Biochemist: The target is a DUF6283 family protein from Mycobacteriales, possibly just one domain of it: MTIRKPAQRPCQSCPYRRDVSSGIWAAEEYAKLRAYDRETAAQPVGLFQCHQADAASPGRRICAGWAGCHGYELLALRLAVVDGRIDAETFQAAANYRSPVPLFHSGADAADHGQAGIDNPSPSA

The starting design is a 74-residue minibinder: MKYKNDEEKIEEVLKIFEESVKEIEKEEISPKEVVKRTYERLQKVAKDNPKLVKRLLIMVLDKVIEVIMRRAKQ

Predicted structure:
């Protein structure tokens, strides 16, 4: 309805991809990733949604790299399905998502990589 | 017999969890409302152990999600 299941693969700009260029996002966007490494009960409550693909669609997708990196331990997914913001199929797709490309093992690793390039950005290198 | 203050709190917390699971299975109120009521009850009993409250809430969320997933198969 309003929030769609993850795309089949993370987009090329996804900060969770191990092959993504550093420094292509603002520093504060990278910083948000670290909080999802906390134990489930201490995590942010909001879904991390994709800003890029399917922008013409009425709803945004759950970020595939976020779902693949953090998985079922995401509090935001659990709250979204309990609140009825996503349906059971969408929850299952996100909670069980397996990335076809290598991801960083944590939000901190993804953030460290992305932030390292802010002073020397390499968006396509 | 005499109960330690901590033992009585643990027993009450387990009772709240068990009652929340039963409430989930009844399906008479929304999943969101079950979680909200459970959180409020846990906070009253275990206010001096917020880490325990949060962990028990996560277990309740998982049970609620089991019911939601089961209902989606129907």
């Amino acid at each position: 309805m309003t929030i769609r299941k993850p795309a089949q693969r993370p987009c090329q700009s996804c900060p969770y991809r191990r092959d993504v260029s550093s420094g292509i996002w603002a520093a504060e966007e990278y910083a948000k990733l670290r909080a999802y490494d906390r134990e489930t009960a201490a995590q942010p409550v909001g879904l991390f949604q994709c800003h890029q693909a399917d922008a013409a669609s009425p709803g945004r997708r759950i970020c595939a790299g976020w779902a693949g990196c953090h998985g079922y331990e995401l509090l935001a997914l659990r709250l979204a399905v309990v609140d009825g913001r996503i349906d059971a199929e969408t929850f299952q797709a996100a909670a069980n998502y397996r990335s076809p490309v290598p991801l960083f093992h944590s939000g901190a690793d993804a953030a460290d990589h992305g932030q390292a390039g802010i002073d020397n950005p390499s968006p396509s290198a | 017999m005499k109960y330690k203050n901590d033992e009585e709190k643990i027993e009450e917390v387990l009772k709240i969890f068990e009652e929340s699971v039963k409430e989930i299975e009844k399906e008479e109120i929304s999943p969101k409302e079950v979680v909200k009521r459970t959180y409020e009850r846990l906070q009253k009993v275990a206010k001096d152990n917020p880490k325990l409250v949060k962990r028990l809430l996560i277990m309740v969320l998982d049970k609620v999600i089991e019911v939601i997933m089961r209902r989606a198969k129907q």

Where do they meet?

Structural biologist: On a mostly helical site. The target offers a nonpolar patch of Leu75, Leu79, Val81, Val82, Ala88 and Phe91, along with Arg78, Asp83, Gln92 and the stretch from Glu39 to Ala42. The binder faces it with helix 3 and part of helix 2. All structures and outcomes here are computed, so experiments might tell a different story.

Biochemist: What happens to the binder with aspartate in place of Pro31, tyrosine in place of Ile58 and alanine in place of Leu61?

Structural biologist: That candidate scores far below the starting design and has no reliable docked arrangement. Pro31 in helix 2 only grazed the target's Val82. In helix 3, Ile58 lay against Thr40 and Ala41, and Leu61 against Leu79 and Val82. Crowding at 58 or a cavity at 61 could be responsible, but the substitutions can't be separated.

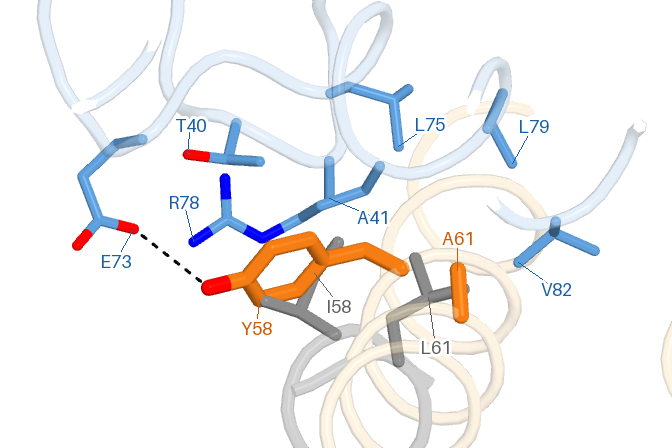
Tyrosine at 58 and alanine at 61 near Thr40, Ala41, Leu79 and Val82, with old side chains gray, new ones orange and target residues blue. Each close-up shows one of several predicted models, with close polar atoms joined by dashes; the description keeps to bonds found in a majority of the models.

Biochemist: And threonine in place of Ile24, with isoleucine in place of Met69?

Structural biologist: The pair is expected to enhance affinity, and becomes the current lead. Position 24, in helix 1, has no lasting contact either way. Position 69, in helix 3, keeps the target's Phe91 and trades Ala88 for Gln92. A less flexible side chain may suit that spot, though either substitution could contribute.

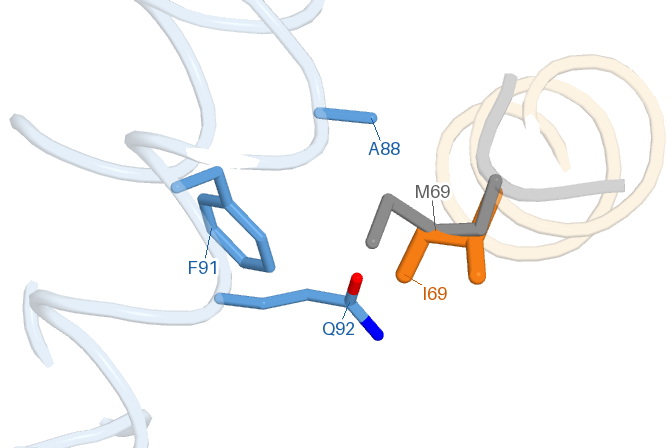
Isoleucine in place of Met69, with the target's Ala88, Phe91 and Gln92.

Biochemist: How about leucine in place of both Ile65 and Ile68 in helix 3?

Structural biologist: It scores far below the current lead. Ile65 touches the target's Arg78, Val81, Val82 and Phe91, and Ile68 touches both valines. Each leucine loses Val82, although the binder's Leu61 picks up Arg78. Leucine branches farther from the backbone than isoleucine, so shape seems to matter beyond hydrophobicity.

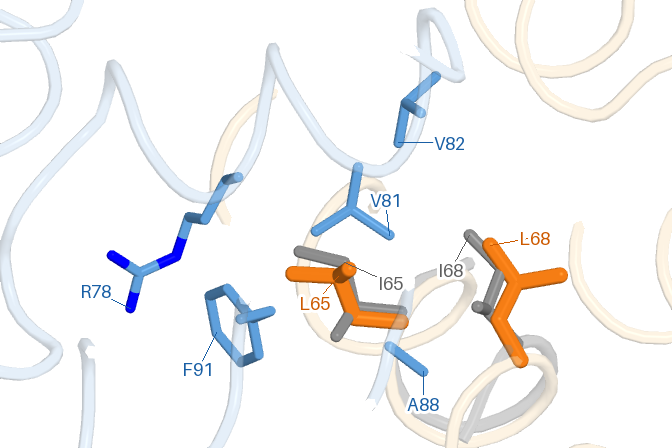
Leucines at 65 and 68, with the target's Arg78, Val81, Val82 and Phe91.

Biochemist: What does tryptophan in place of Asp62 do?

Structural biologist: It is expected to reduce affinity. Asp62, in helix 3, forms a salt bridge with the target's Arg78. Tryptophan still rests against that arginine, but apparently a neutral ring can't make up for the charge pairing.

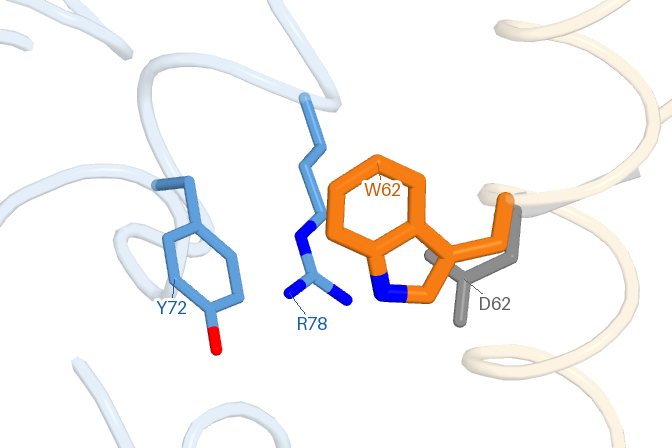
Tryptophan in place of Asp62, with the target's Tyr72 and Arg78.

Biochemist: And tyrosine in place of Ile65?

Structural biologist: This falls far below the current lead, with no convincing bound position. Ile65 fits among the target's Arg78, Val81, Val82 and Phe91, where a long, rigid ring with a polar tip probably can't be accommodated.

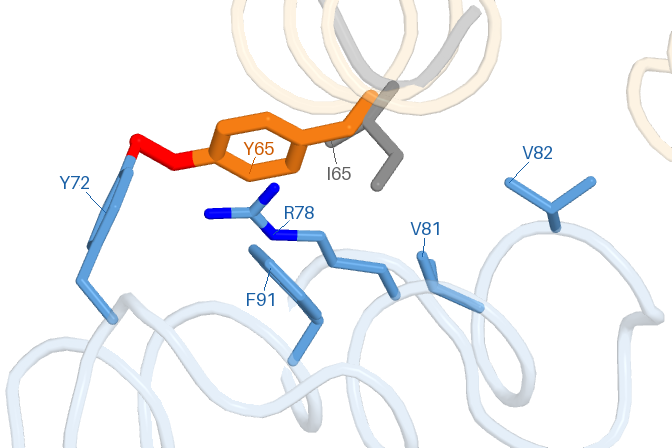
Tyrosine in place of Ile65, with the target's Arg78, Val81, Val82 and Phe91.

Biochemist: Take methionine in place of Val35, tyrosine in place of Arg55 and glutamine in place of Val64.

Structural biologist: Predicted affinity is about unchanged, so the current lead stays. Position 35, in helix 2, loses the target's Val82, while Gln64 in helix 3 retains it. Arg55, also in helix 3, had a salt bridge to Glu39; tyrosine hydrogen-bonds to Glu39 instead and leans on it and Ala41. The binder's Leu61 adds Arg78. Gains and losses may cancel.

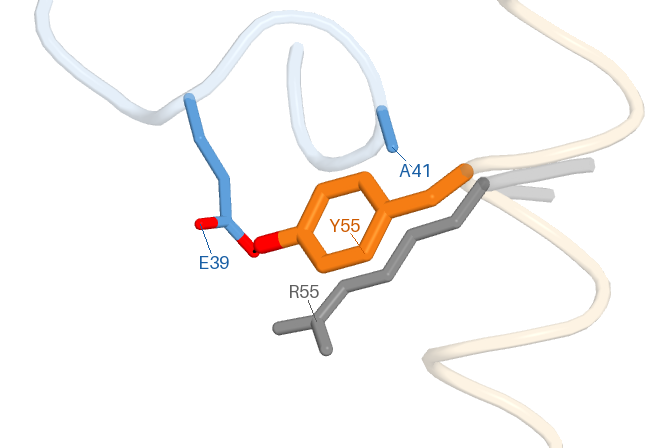
Tyrosine in place of Arg55, with the target's Glu39 and Ala41.

Biochemist: What about histidine in place of Asp62, with leucine in place of Ile65?

Structural biologist: Together they are expected to reduce affinity sharply. Histidine makes no stable contact, so the salt bridge to the target's Arg78 disappears. Leucine keeps Arg78 and Phe91 but lets go of Val81 and Val82. Both losses plausibly hurt.

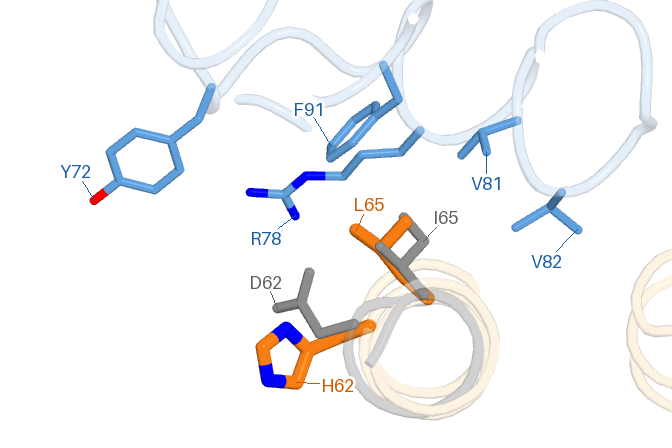
Histidine at 62 and leucine at 65, with the target's Arg78, Val81, Val82 and Phe91.

Biochemist: Suppose we have tyrosine in place of Lys54, tryptophan in place of Ile68 and histidine in place of Ile69.

Structural biologist: The candidate scores far below the current lead, and its placement is too uncertain to read contacts from. In helix 3, Lys54 just brushed the target's Ala41, Ile68 covered Val81 and Val82, and Ile69 met Phe91 and Gln92. The rings may be too bulky, but none can be singled out.

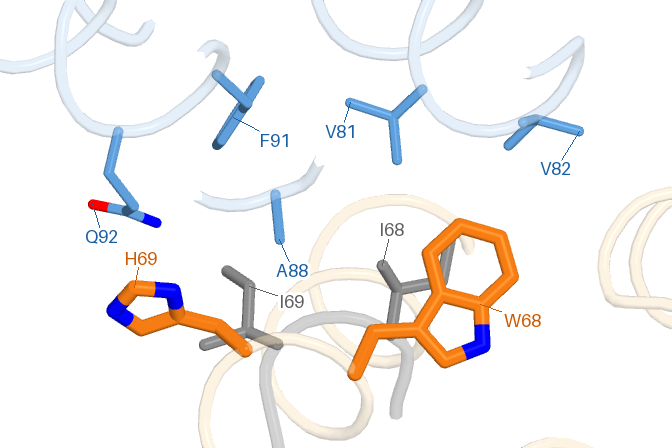
Tryptophan at 68 and histidine at 69, with the target's Val81, Val82, Phe91 and Gln92.

Biochemist: And methionine in place of Lys54, alone?

Structural biologist: That is expected to enhance affinity, and is carried forward. Where lysine hardly reached the target's Ala41, methionine settles against Ala41 and Leu75, and the binder's Arg55 now meets Ala41 too. An uncharged, flexible chain likely suits this nonpolar surface better.

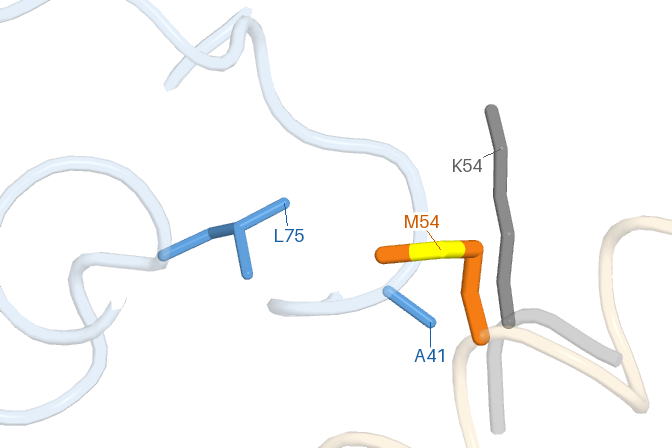
Methionine in place of Lys54, with the target's Ala41 and Leu75.

Biochemist: What comes of leucine in place of Lys51?

Structural biologist: It scores above the current lead and replaces it. Lys51, early in helix 3, lay against the target's Glu39 without a salt bridge. Leucine contacts Ala41 and Ala42 instead, and their methyl groups are natural partners for a hydrophobic side chain.

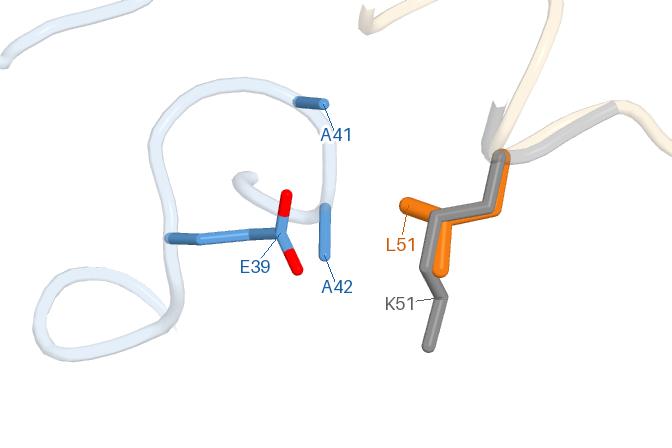
Leucine in place of Lys51, with the target's Glu39, Ala41 and Ala42.

Biochemist: And valine in place of Ile58?

Structural biologist: The two score about level, so the current lead keeps isoleucine. The shorter valine holds the target's Thr40 and Ala41 but no longer reaches Leu75, while the binder's Arg55 adds packing against Glu39. That Leu75 contact seems dispensable.

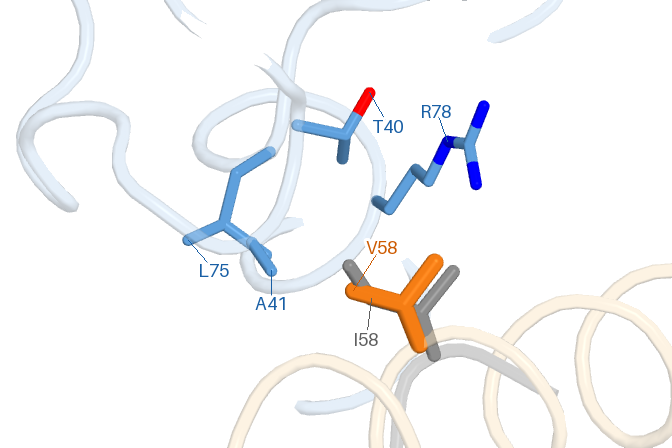
Valine in place of Ile58, with the target's Thr40, Ala41 and Leu75.

Biochemist: How does it fare with glutamine in place of Arg55, threonine in place of Asp62 and glutamate in place of Val64?

Structural biologist: It lands far below the current lead, without a trustworthy binding geometry. The substitutions remove the charges that paired with the target's Glu39 and Arg78, and introduce an acid where Val64 skimmed Val82. Losing those salt bridges is a plausible cause, though not an isolated one.

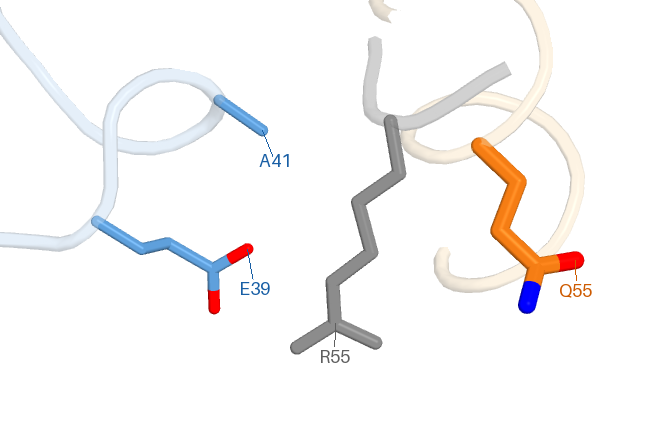
Glutamine in place of Arg55, laid onto the earlier design's pose, with the target's Glu39 and Ala41.

Biochemist: Consider leucine in place of Lys32, glutamate in place of Arg55 and methionine in place of Ile65.

Structural biologist: That set is expected to reduce affinity greatly. Leu32, in helix 2, touches the target's Asp83 as lysine did. Glu55 keeps Ala41 but loses the salt bridge to Glu39, which it may repel. Met65 loses Val82, as leucine did there, although the binder's Val64 now sits against it.

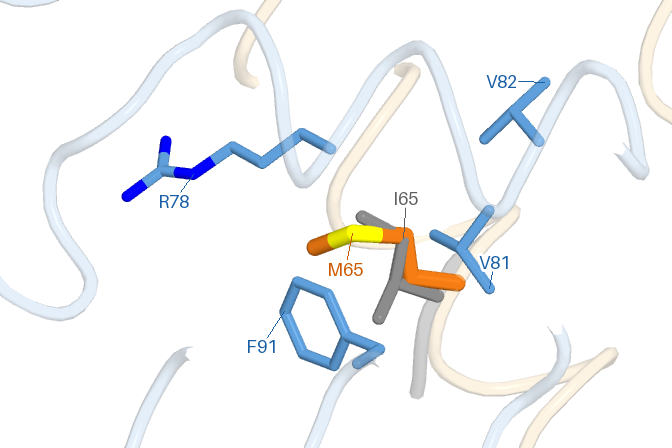
Methionine in place of Ile65, with the target's Arg78, Val81, Val82 and Phe91.

Biochemist: What about valine in place of Pro31?

Structural biologist: It scores below the current lead. Valine makes fuller contact with the target's Val82, and the binder's Lys32 gains a salt bridge to Asp83, but Leu61 comes away from Leu79. Perhaps proline helps position helix 2, and the new contacts don't repay the disturbance.

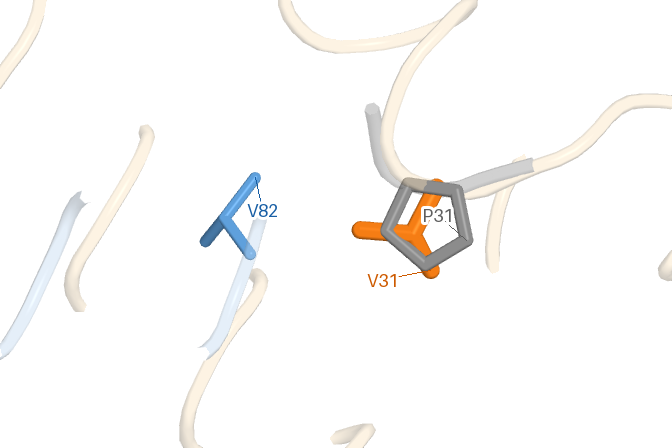
Valine in place of Pro31, with the target's Val82.

Biochemist: And serine in place of Val13, glycine in place of Glu27 and valine in place of Ile58?

Structural biologist: This combination is expected to enhance affinity, and becomes the current lead. Position 13 in helix 1 and position 27 in a loop make no persistent target contact, before or after. Val58 keeps the target's Thr40 and Ala41, and the binder's Leu61 gains Arg78. Meanwhile Val58 and Met54 lose Leu75, and Leu51 loses Ala42. Valine alone was neutral, which suggests the other substitutions play a part, but the contacts don't explain the gain.

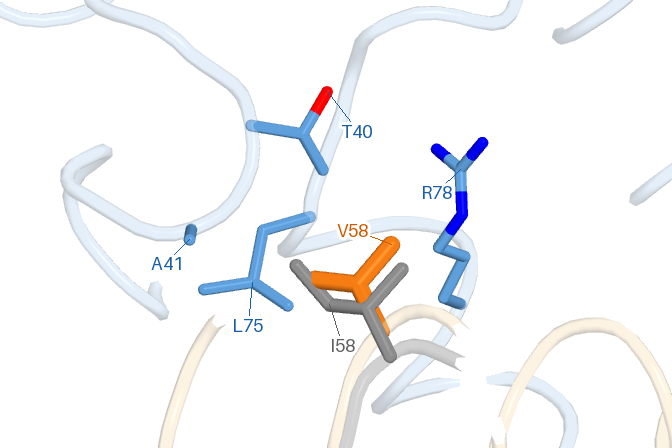
Valine in place of Ile58, with the target's Thr40, Ala41, Leu75 and Arg78.

Biochemist: What does arginine in place of Lys32 do?

Structural biologist: It leaves predicted affinity much the same, so lysine stays. Arginine keeps the contact with the target's Asp83 and adds a salt bridge, whose benefit may be offset by the cost of shedding water.

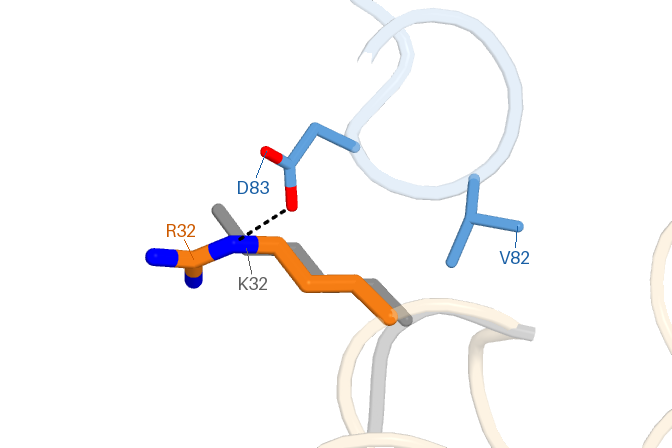
Arginine in place of Lys32, with the target's Val82 and Asp83.

Biochemist: Which design is best overall?

Structural biologist: The one carrying Ser13, Thr24, Gly27, Leu51, Met54, Val58 and Ile69. It scores far above the starting design, with a confidently predicted interface: MKYKNDEEKIEESLKIFEESVKETEKGEISPKEVVKRTYERLQKVAKDNPLLVMRLLVMVLDKVIEVIIRRAKQ

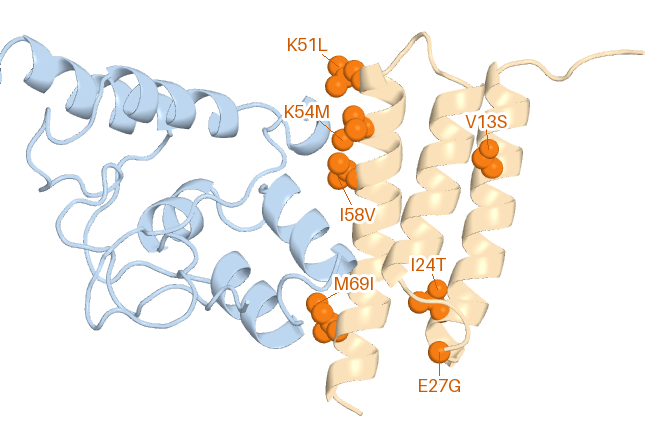
The whole final complex, target pale blue and binder pale orange, with side chains that differ from the start as orange spheres.

Biochemist: So what does this target want from a binder?

Structural biologist: The predictions favor branched aliphatic side chains along helix 3: Leu61, Ile65, Ile68 and Ile69 covering the target's Leu79, Val81, Val82 and Phe91, with Val35 from helix 2 also on Val82. Near the target's Ala41, they prefer leucine at 51 and methionine at 54 to lysine, and accept isoleucine or valine at 58. They favor an acid at 62 for the target's Arg78. Arg55 pairs with Glu39, though a hydrogen-bonding tyrosine is tolerated in one combination, and either lysine or arginine serves at 32.

They disfavor tryptophan at 62, valine instead of proline at 31, and tyrosine at 65. Candidates with leucine or methionine at 65, rings at 68 and 69, or glutamine or glutamate at 55 also fare poorly, though always alongside other substitutions.